# A two-helix minibinder against a phage gp6-like head-tail connector protein

The site on this phage gp6-like head-tail connector protein posed a mixed chemical problem. Tyrosine rings and small aliphatic groups lay among acidic side chains and exposed loop backbone, so a binder had to cover nonpolar surface while leaving polar groups with partners. The binding effects and contacts described here came from structural predictions, and none was measured.

Target sequence: MTDYAFYMTVYLGDSIPQEDFDRLAKRAEEQIARYKRIYRVDAPDANSENMAICAMADALYYFETAQNGGIVTSSSIGSVSSSQKTDAIDISPKAQAAELYRCACQYLDIYRGCSLC

Starting binder: QSAKEILERRLEEFQRRLNKQMRKMLKKIRAKHSGARAAIAAYPIRQAYRRQLHMRERAARRALAQ

The 66-residue binder initially met the target through its second helix. Each round mutated the baseline, meaning the best design so far, and was compared with it.

## The second helix and its nonpolar contacts

Round 1 changed R to E at position 37 and E to R at position 57, both in the binder's second helix. Neither original residue had a lasting target contact. Predicted affinity rose, and the pair entered the baseline. E37 stayed free, while R57 brushed the target's Y107, which binder H54 no longer touched. Extra positive charge near the target's acidic residues may have helped, but neither mutation was isolated.

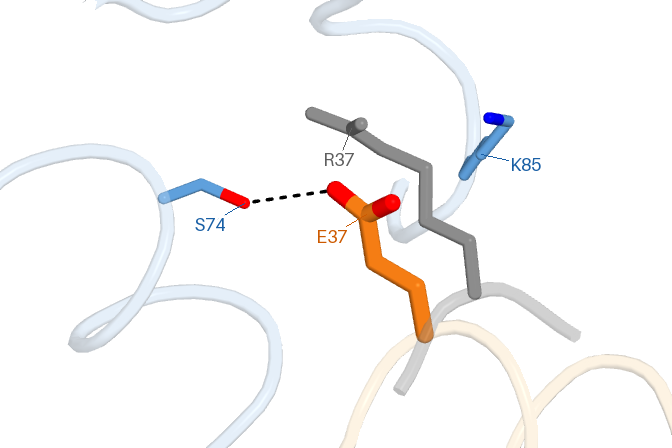
R to E at position 37 near target S74 and K85, with the old side chain gray, the new one orange and target residues blue. In every panel, a dashed line is a polar contact in that particular model; a bond that most other predictions lack is treated as absent in the text.

Round 2 changed I to L at position 40, where isoleucine lay against the target's Y62, T65, A66 and I89. Predicted affinity held level, and the baseline stayed. Leucine kept these contacts except I89, and a few others shifted elsewhere. The patch apparently accepted either branching pattern.

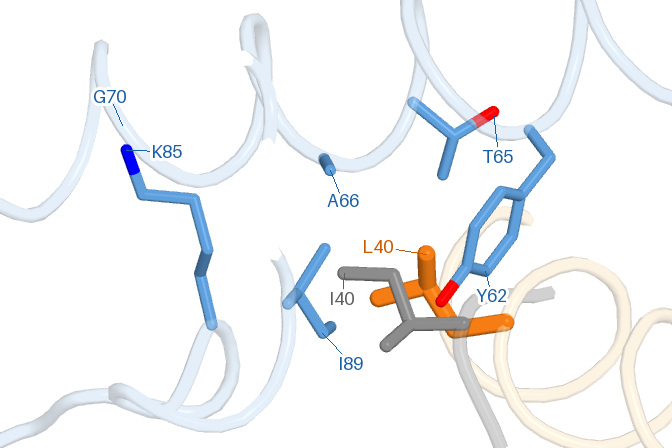
I to L at position 40, with target Y62, T65, A66 and I89.

In round 3, I to V at position 40 accompanied Y to W at position 43. I40 covered that same patch, while Y43 rested against target D58, A59, Y62 and E99 and hydrogen-bonded to E99. Predicted affinity fell, and the variant was dropped. It had no reliable modelled placement. Valine's shorter reach or tryptophan's bulk could have been responsible.

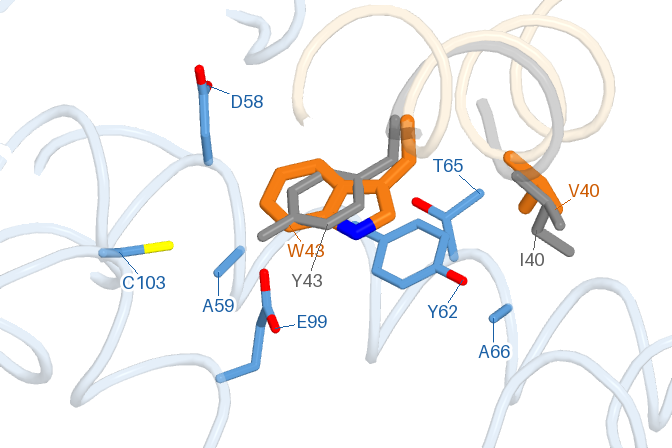
Y to W at position 43 and I to V at position 40, with target D58, Y62, A66 and E99.

Round 4 combined N to G at position 19, M to F at position 22, A to I at position 39 and Y to L at position 43. In the first helix, N19 had leaned on target L12, and M22 had grazed L12 and D14. A39 had skimmed target Y61, Y62 and T65, near Y43's site. A steep fall in predicted affinity ruled the set out. The binding arrangement became uncertain, perhaps through loss of the tyrosine or a glycine-weakened helix.

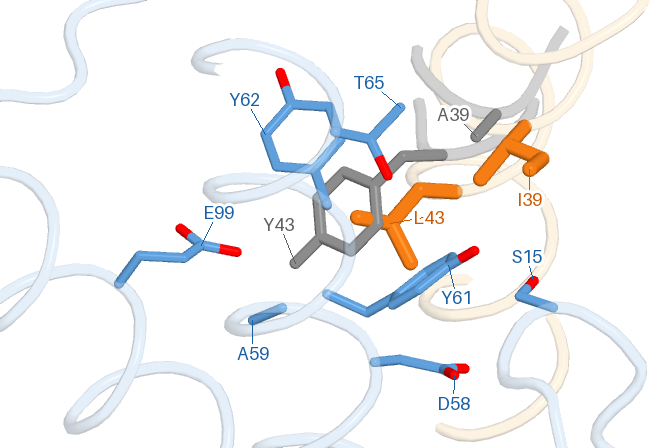
Y to L at position 43 and A to I at position 39, with target Y61, Y62, T65 and E99.

## Polar contacts and their surroundings

Round 5 changed E to R at position 37, which had no regular partner, and R to P at position 46. R46 had formed salt bridges with target D14 and D58 and a hydrogen bond to S15. Predicted affinity fell sharply, so the baseline stood. No dependable complex emerged. Since the starting design had accommodated R37, proline was the likelier cause, removing a charge and disrupting backbone hydrogen bonding in mid-helix.

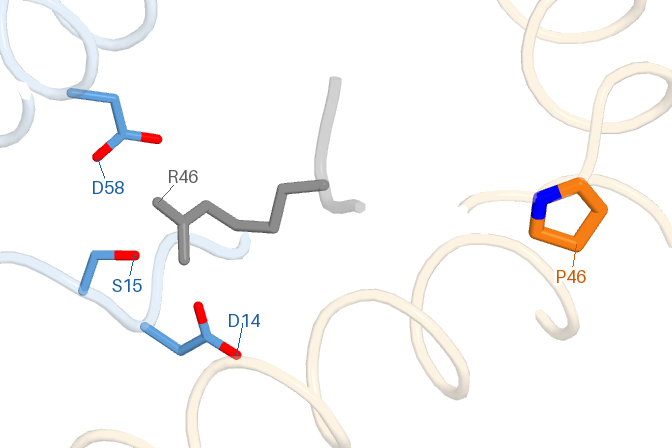
R to P at position 46, overlaid on the earlier design's pose, with target D14, S15 and D58.

Round 6 changed R to G at position 51, whose positive charge sat near the target's R102. Predicted affinity was essentially unchanged, and R51 stayed. Glycine lightly touched target Q106, while binder R46 traded its bond to S15 for one to the L12 backbone. Any relief of repulsion may have been offset by glycine's poor helix propensity.

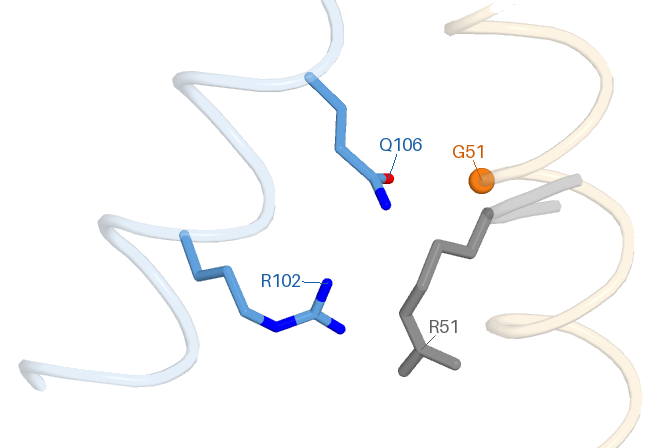
R to G at position 51, with target R102 and Q106.

Round 7 made Y to L at position 43 alone, replacing the ring that lay among target D58, A59, Y62 and E99. Predicted affinity fell, and tyrosine was retained. The variant could not be placed with confidence. Leucine offers neither a flat ring nor a hydroxyl for E99, which probably explained the loss. Round 4's larger fall suggested that its other mutations had added harm.

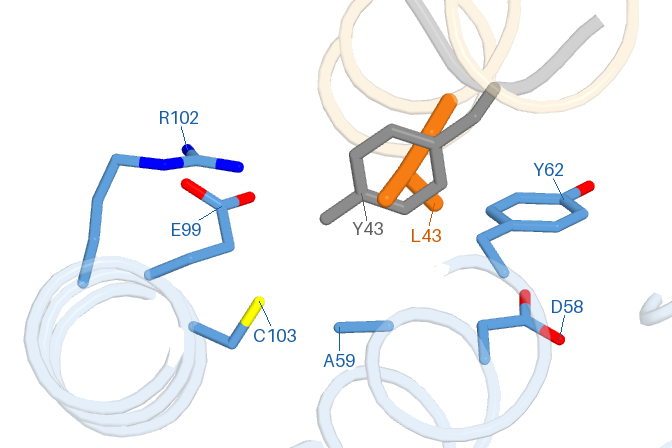
Y to L at position 43, with target D58, A59, Y62 and E99.

Round 8 changed E to L at position 37, where glutamate had no persistent contact. The baseline stood, as predicted affinity hardly moved. Leucine did reach the target's I71, but a nonpolar contact with this peripheral loop seemed to be worth little.

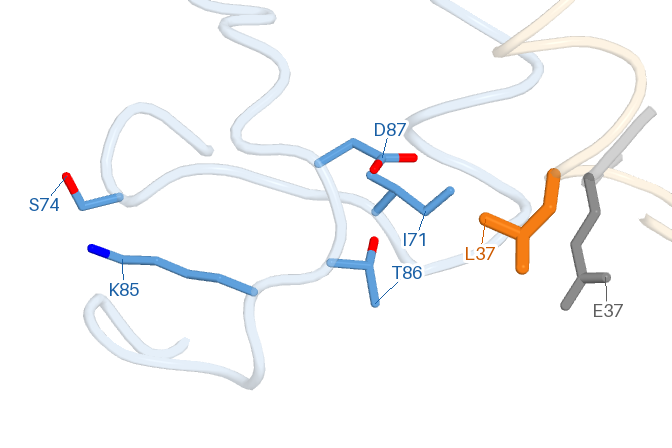
E to L at position 37, with target I71, S74 and K85.

Round 9 changed A to D at position 36, which had grazed target T65 and G70. Predicted affinity stayed about the same, leaving alanine in place. Aspartate sat more closely against T65, G69 and G70 but gained no salt bridge, so the cost of shedding water may have cancelled the added contact.

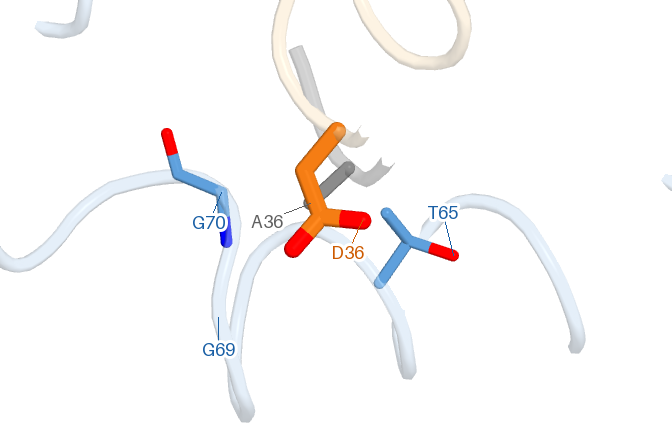
A to D at position 36, with target T65, G69 and G70.

Round 10 paired R to N at position 46 with R to Y at position 50. R46 had engaged target D14, S15 and D58. R50 had lain against target Y11, hydrogen-bonding to it and to the backbone of Y11 and L12. Predicted affinity fell, and both arginines were kept. The model gave no trustworthy arrangement. Long, charged hydrogen-bond donors probably suited this region better, although the two losses could not be separated.

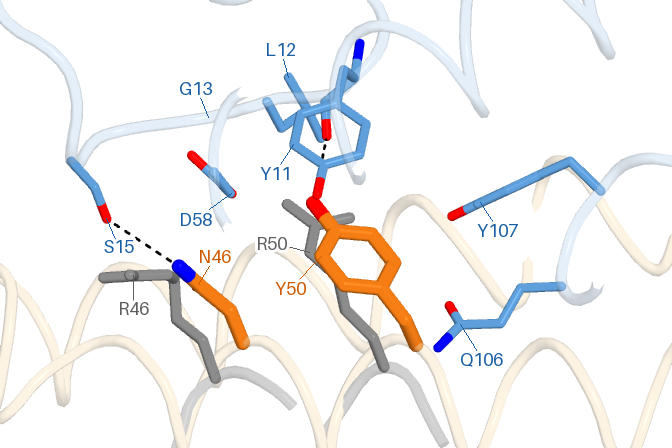
R to Y at position 50 and R to N at position 46, with target Y11, L12, S15 and D58.

## The tyrosine-lined patch and the first helix

Round 11 changed I to M at position 40, against target Y62, T65, A66 and I89. No appreciable shift in predicted affinity followed, and isoleucine stayed. Methionine reached the same residues, suggesting that nonpolar bulk mattered more here than exact shape.

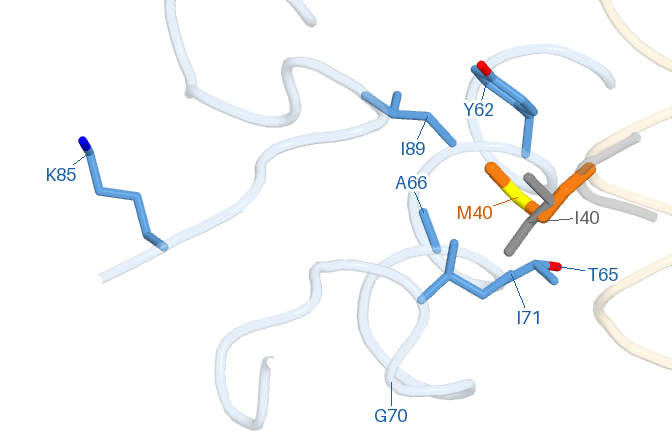
I to M at position 40, with target Y62, T65, A66 and I89.

Round 12 changed L to V at position 26 and A to P at position 36. L26, in the first helix, had just reached target D14, and A36 had skimmed T65 and G70. Predicted affinity rose, and both mutations were carried forward. V26 lost its contact, P36 brushed only T65, and binder R51 no longer sat close to target R102. Proline often suits the start of a helix and may have steadied this one, though neither mutation was tested alone.

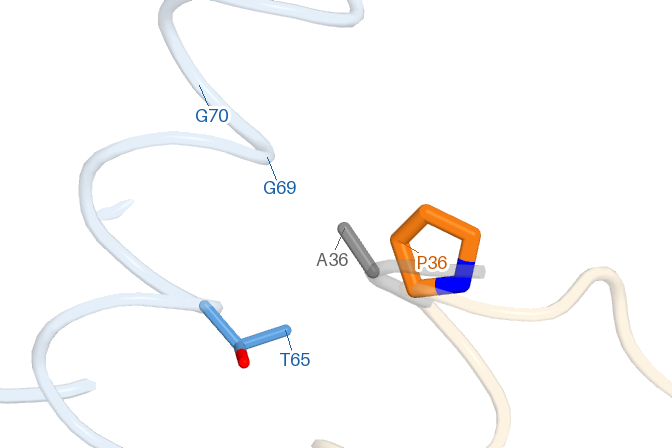
A to P at position 36, with target T65, G69 and G70.

Round 13 changed E to A at position 12, a first-helix residue away from the target. Predicted affinity remained level, and the baseline was kept. Alanine also found no partner, consistent with a position outside the interface.

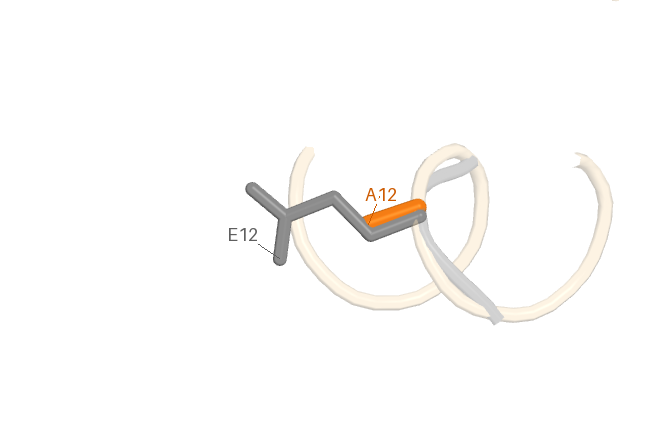
E to A at position 12, with no target residue close enough to draw.

Round 14 joined N to L at position 19 with Y to F at position 43. N19 had rested on target L12, and Y43 had supplied the hydrogen bond to target E99. The pair was set aside because predicted affinity fell. Phenylalanine preserved the ring contacts but lacked that bond, L19 only grazed L12, and binder Q47 lost its hydrogen bond to target R102. The missing hydroxyl was a plausible cause, though position 19 may have contributed.

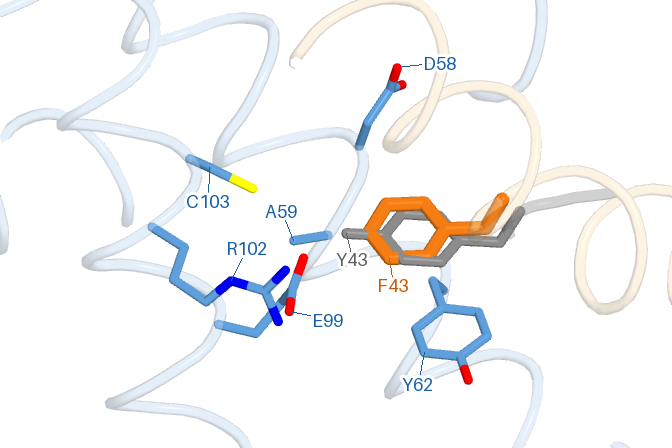
Y to F at position 43, with target D58, Y62, E99 and R102.

Round 15 changed A to V at position 39, where alanine made only glancing contact with target T65. Predicted affinity rose, and V39 joined the baseline. Valine settled against target Y61 and T65, and binder R30 gained a salt bridge to target D14. The added methyl groups probably filled space that alanine had left open. Isoleucine had appeared here only among round 4's other mutations, so the size limit remained unknown.

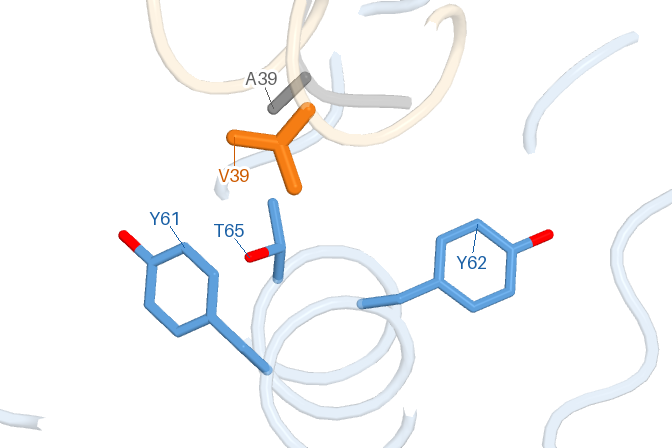
A to V at position 39, with target Y61, Y62 and T65.

Round 16 changed E to Q at position 37, still without a stable partner. Predicted affinity showed no real change, so glutamate remained. Glutamine brushed target I71, and the position again appeared indifferent to losing its charge.

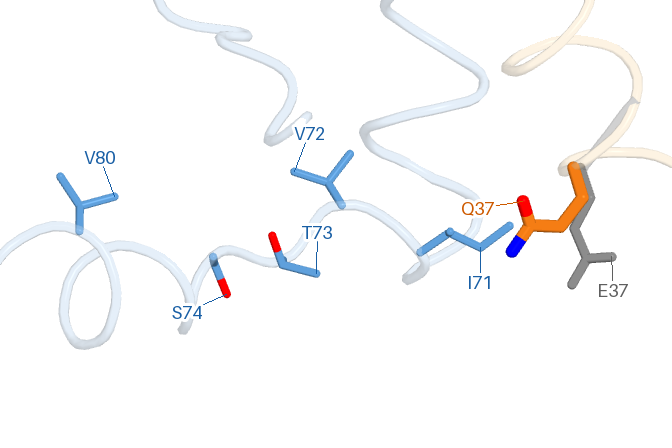
E to Q at position 37, with target I71, T73 and S74.

Round 17 changed R to L at position 23, a first-helix residue lightly touching target L12. The result was a rise in predicted affinity, and L23 was adopted. Its contact remained light, while binder R46 switched from target S15 to the L12 backbone. Leucine may have been a better neighbour for L12, but the contacts did not clearly explain the gain: the same switch had brought none in round 6.

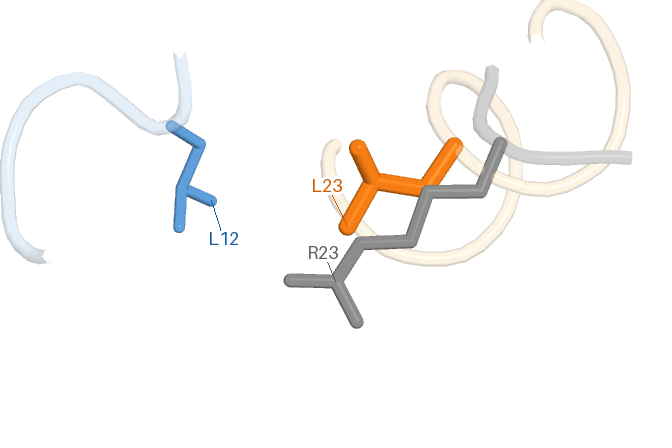
R to L at position 23, with target L12.

Round 18 combined Q to E at position 21, I to L at position 40, A to I at position 41 and A to V at position 60. Only I40 had consistently touched the target, at Y62, T65, A66 and I89. Predicted affinity rose, and the set became the baseline. L40 kept those contacts, the other new residues made none, and binder R57 gained a hydrogen bond to the target's Q106 backbone. Leucine alone had been neutral in round 2, so an indirect effect on helix positioning was possible, with no single mutation creditable.

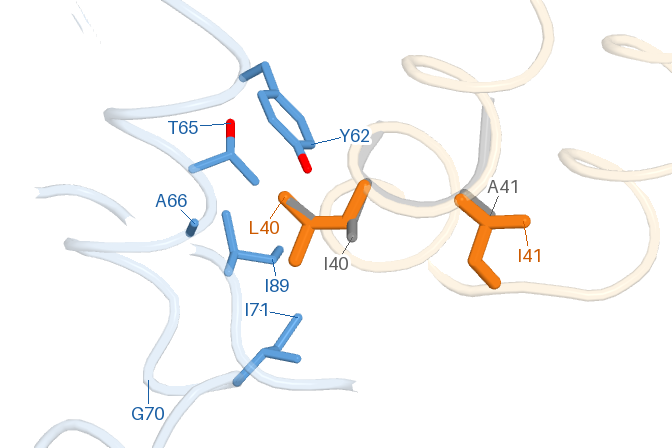
I to L at position 40 and A to I at position 41, with target Y62, A66, I71 and I89.

## The interface as a whole

The round 18 design was the best overall, with a confidently modelled interface and predicted affinity far above that of the start.

Final binder: QSAKEILERRLEEFQRRLNKEMLKMVKKIRAKHSGPEAVLIAYPIRQAYRRQLHMRRRAVRRALAQ

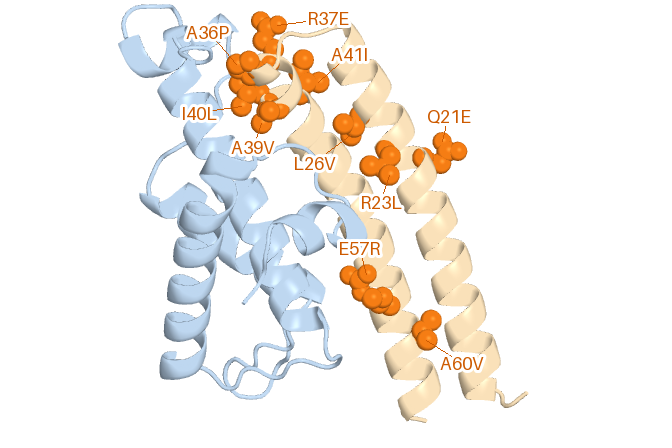
The final complex, with the target pale blue, the binder pale orange and side chains that differ from the start as orange spheres.

The predictions favored tyrosine at binder position 43, with its ring against target Y62 and its hydroxyl on E99. Beside it, they favored valine over alanine at 39, facing Y61 and T65, and accepted leucine, isoleucine or methionine at 40.

Binder R46 and R50 supplied long, positive hydrogen-bond donors to the target's Y11-to-D14 loop, supported by N19 and R30 from the first helix, where leucine was preferred to arginine at 23. Farther along, binder Q47, H54 and R57 hydrogen-bonded around target Q106, and R61 paired with D109, although these contacts were not tested individually.

Binder positions 12, 37 and 51 tolerated the single mutations tried. The predictions argued against replacing Y43, removing R46 and R50 together, or placing proline in the middle of the binding helix, although proline near its start was accommodated.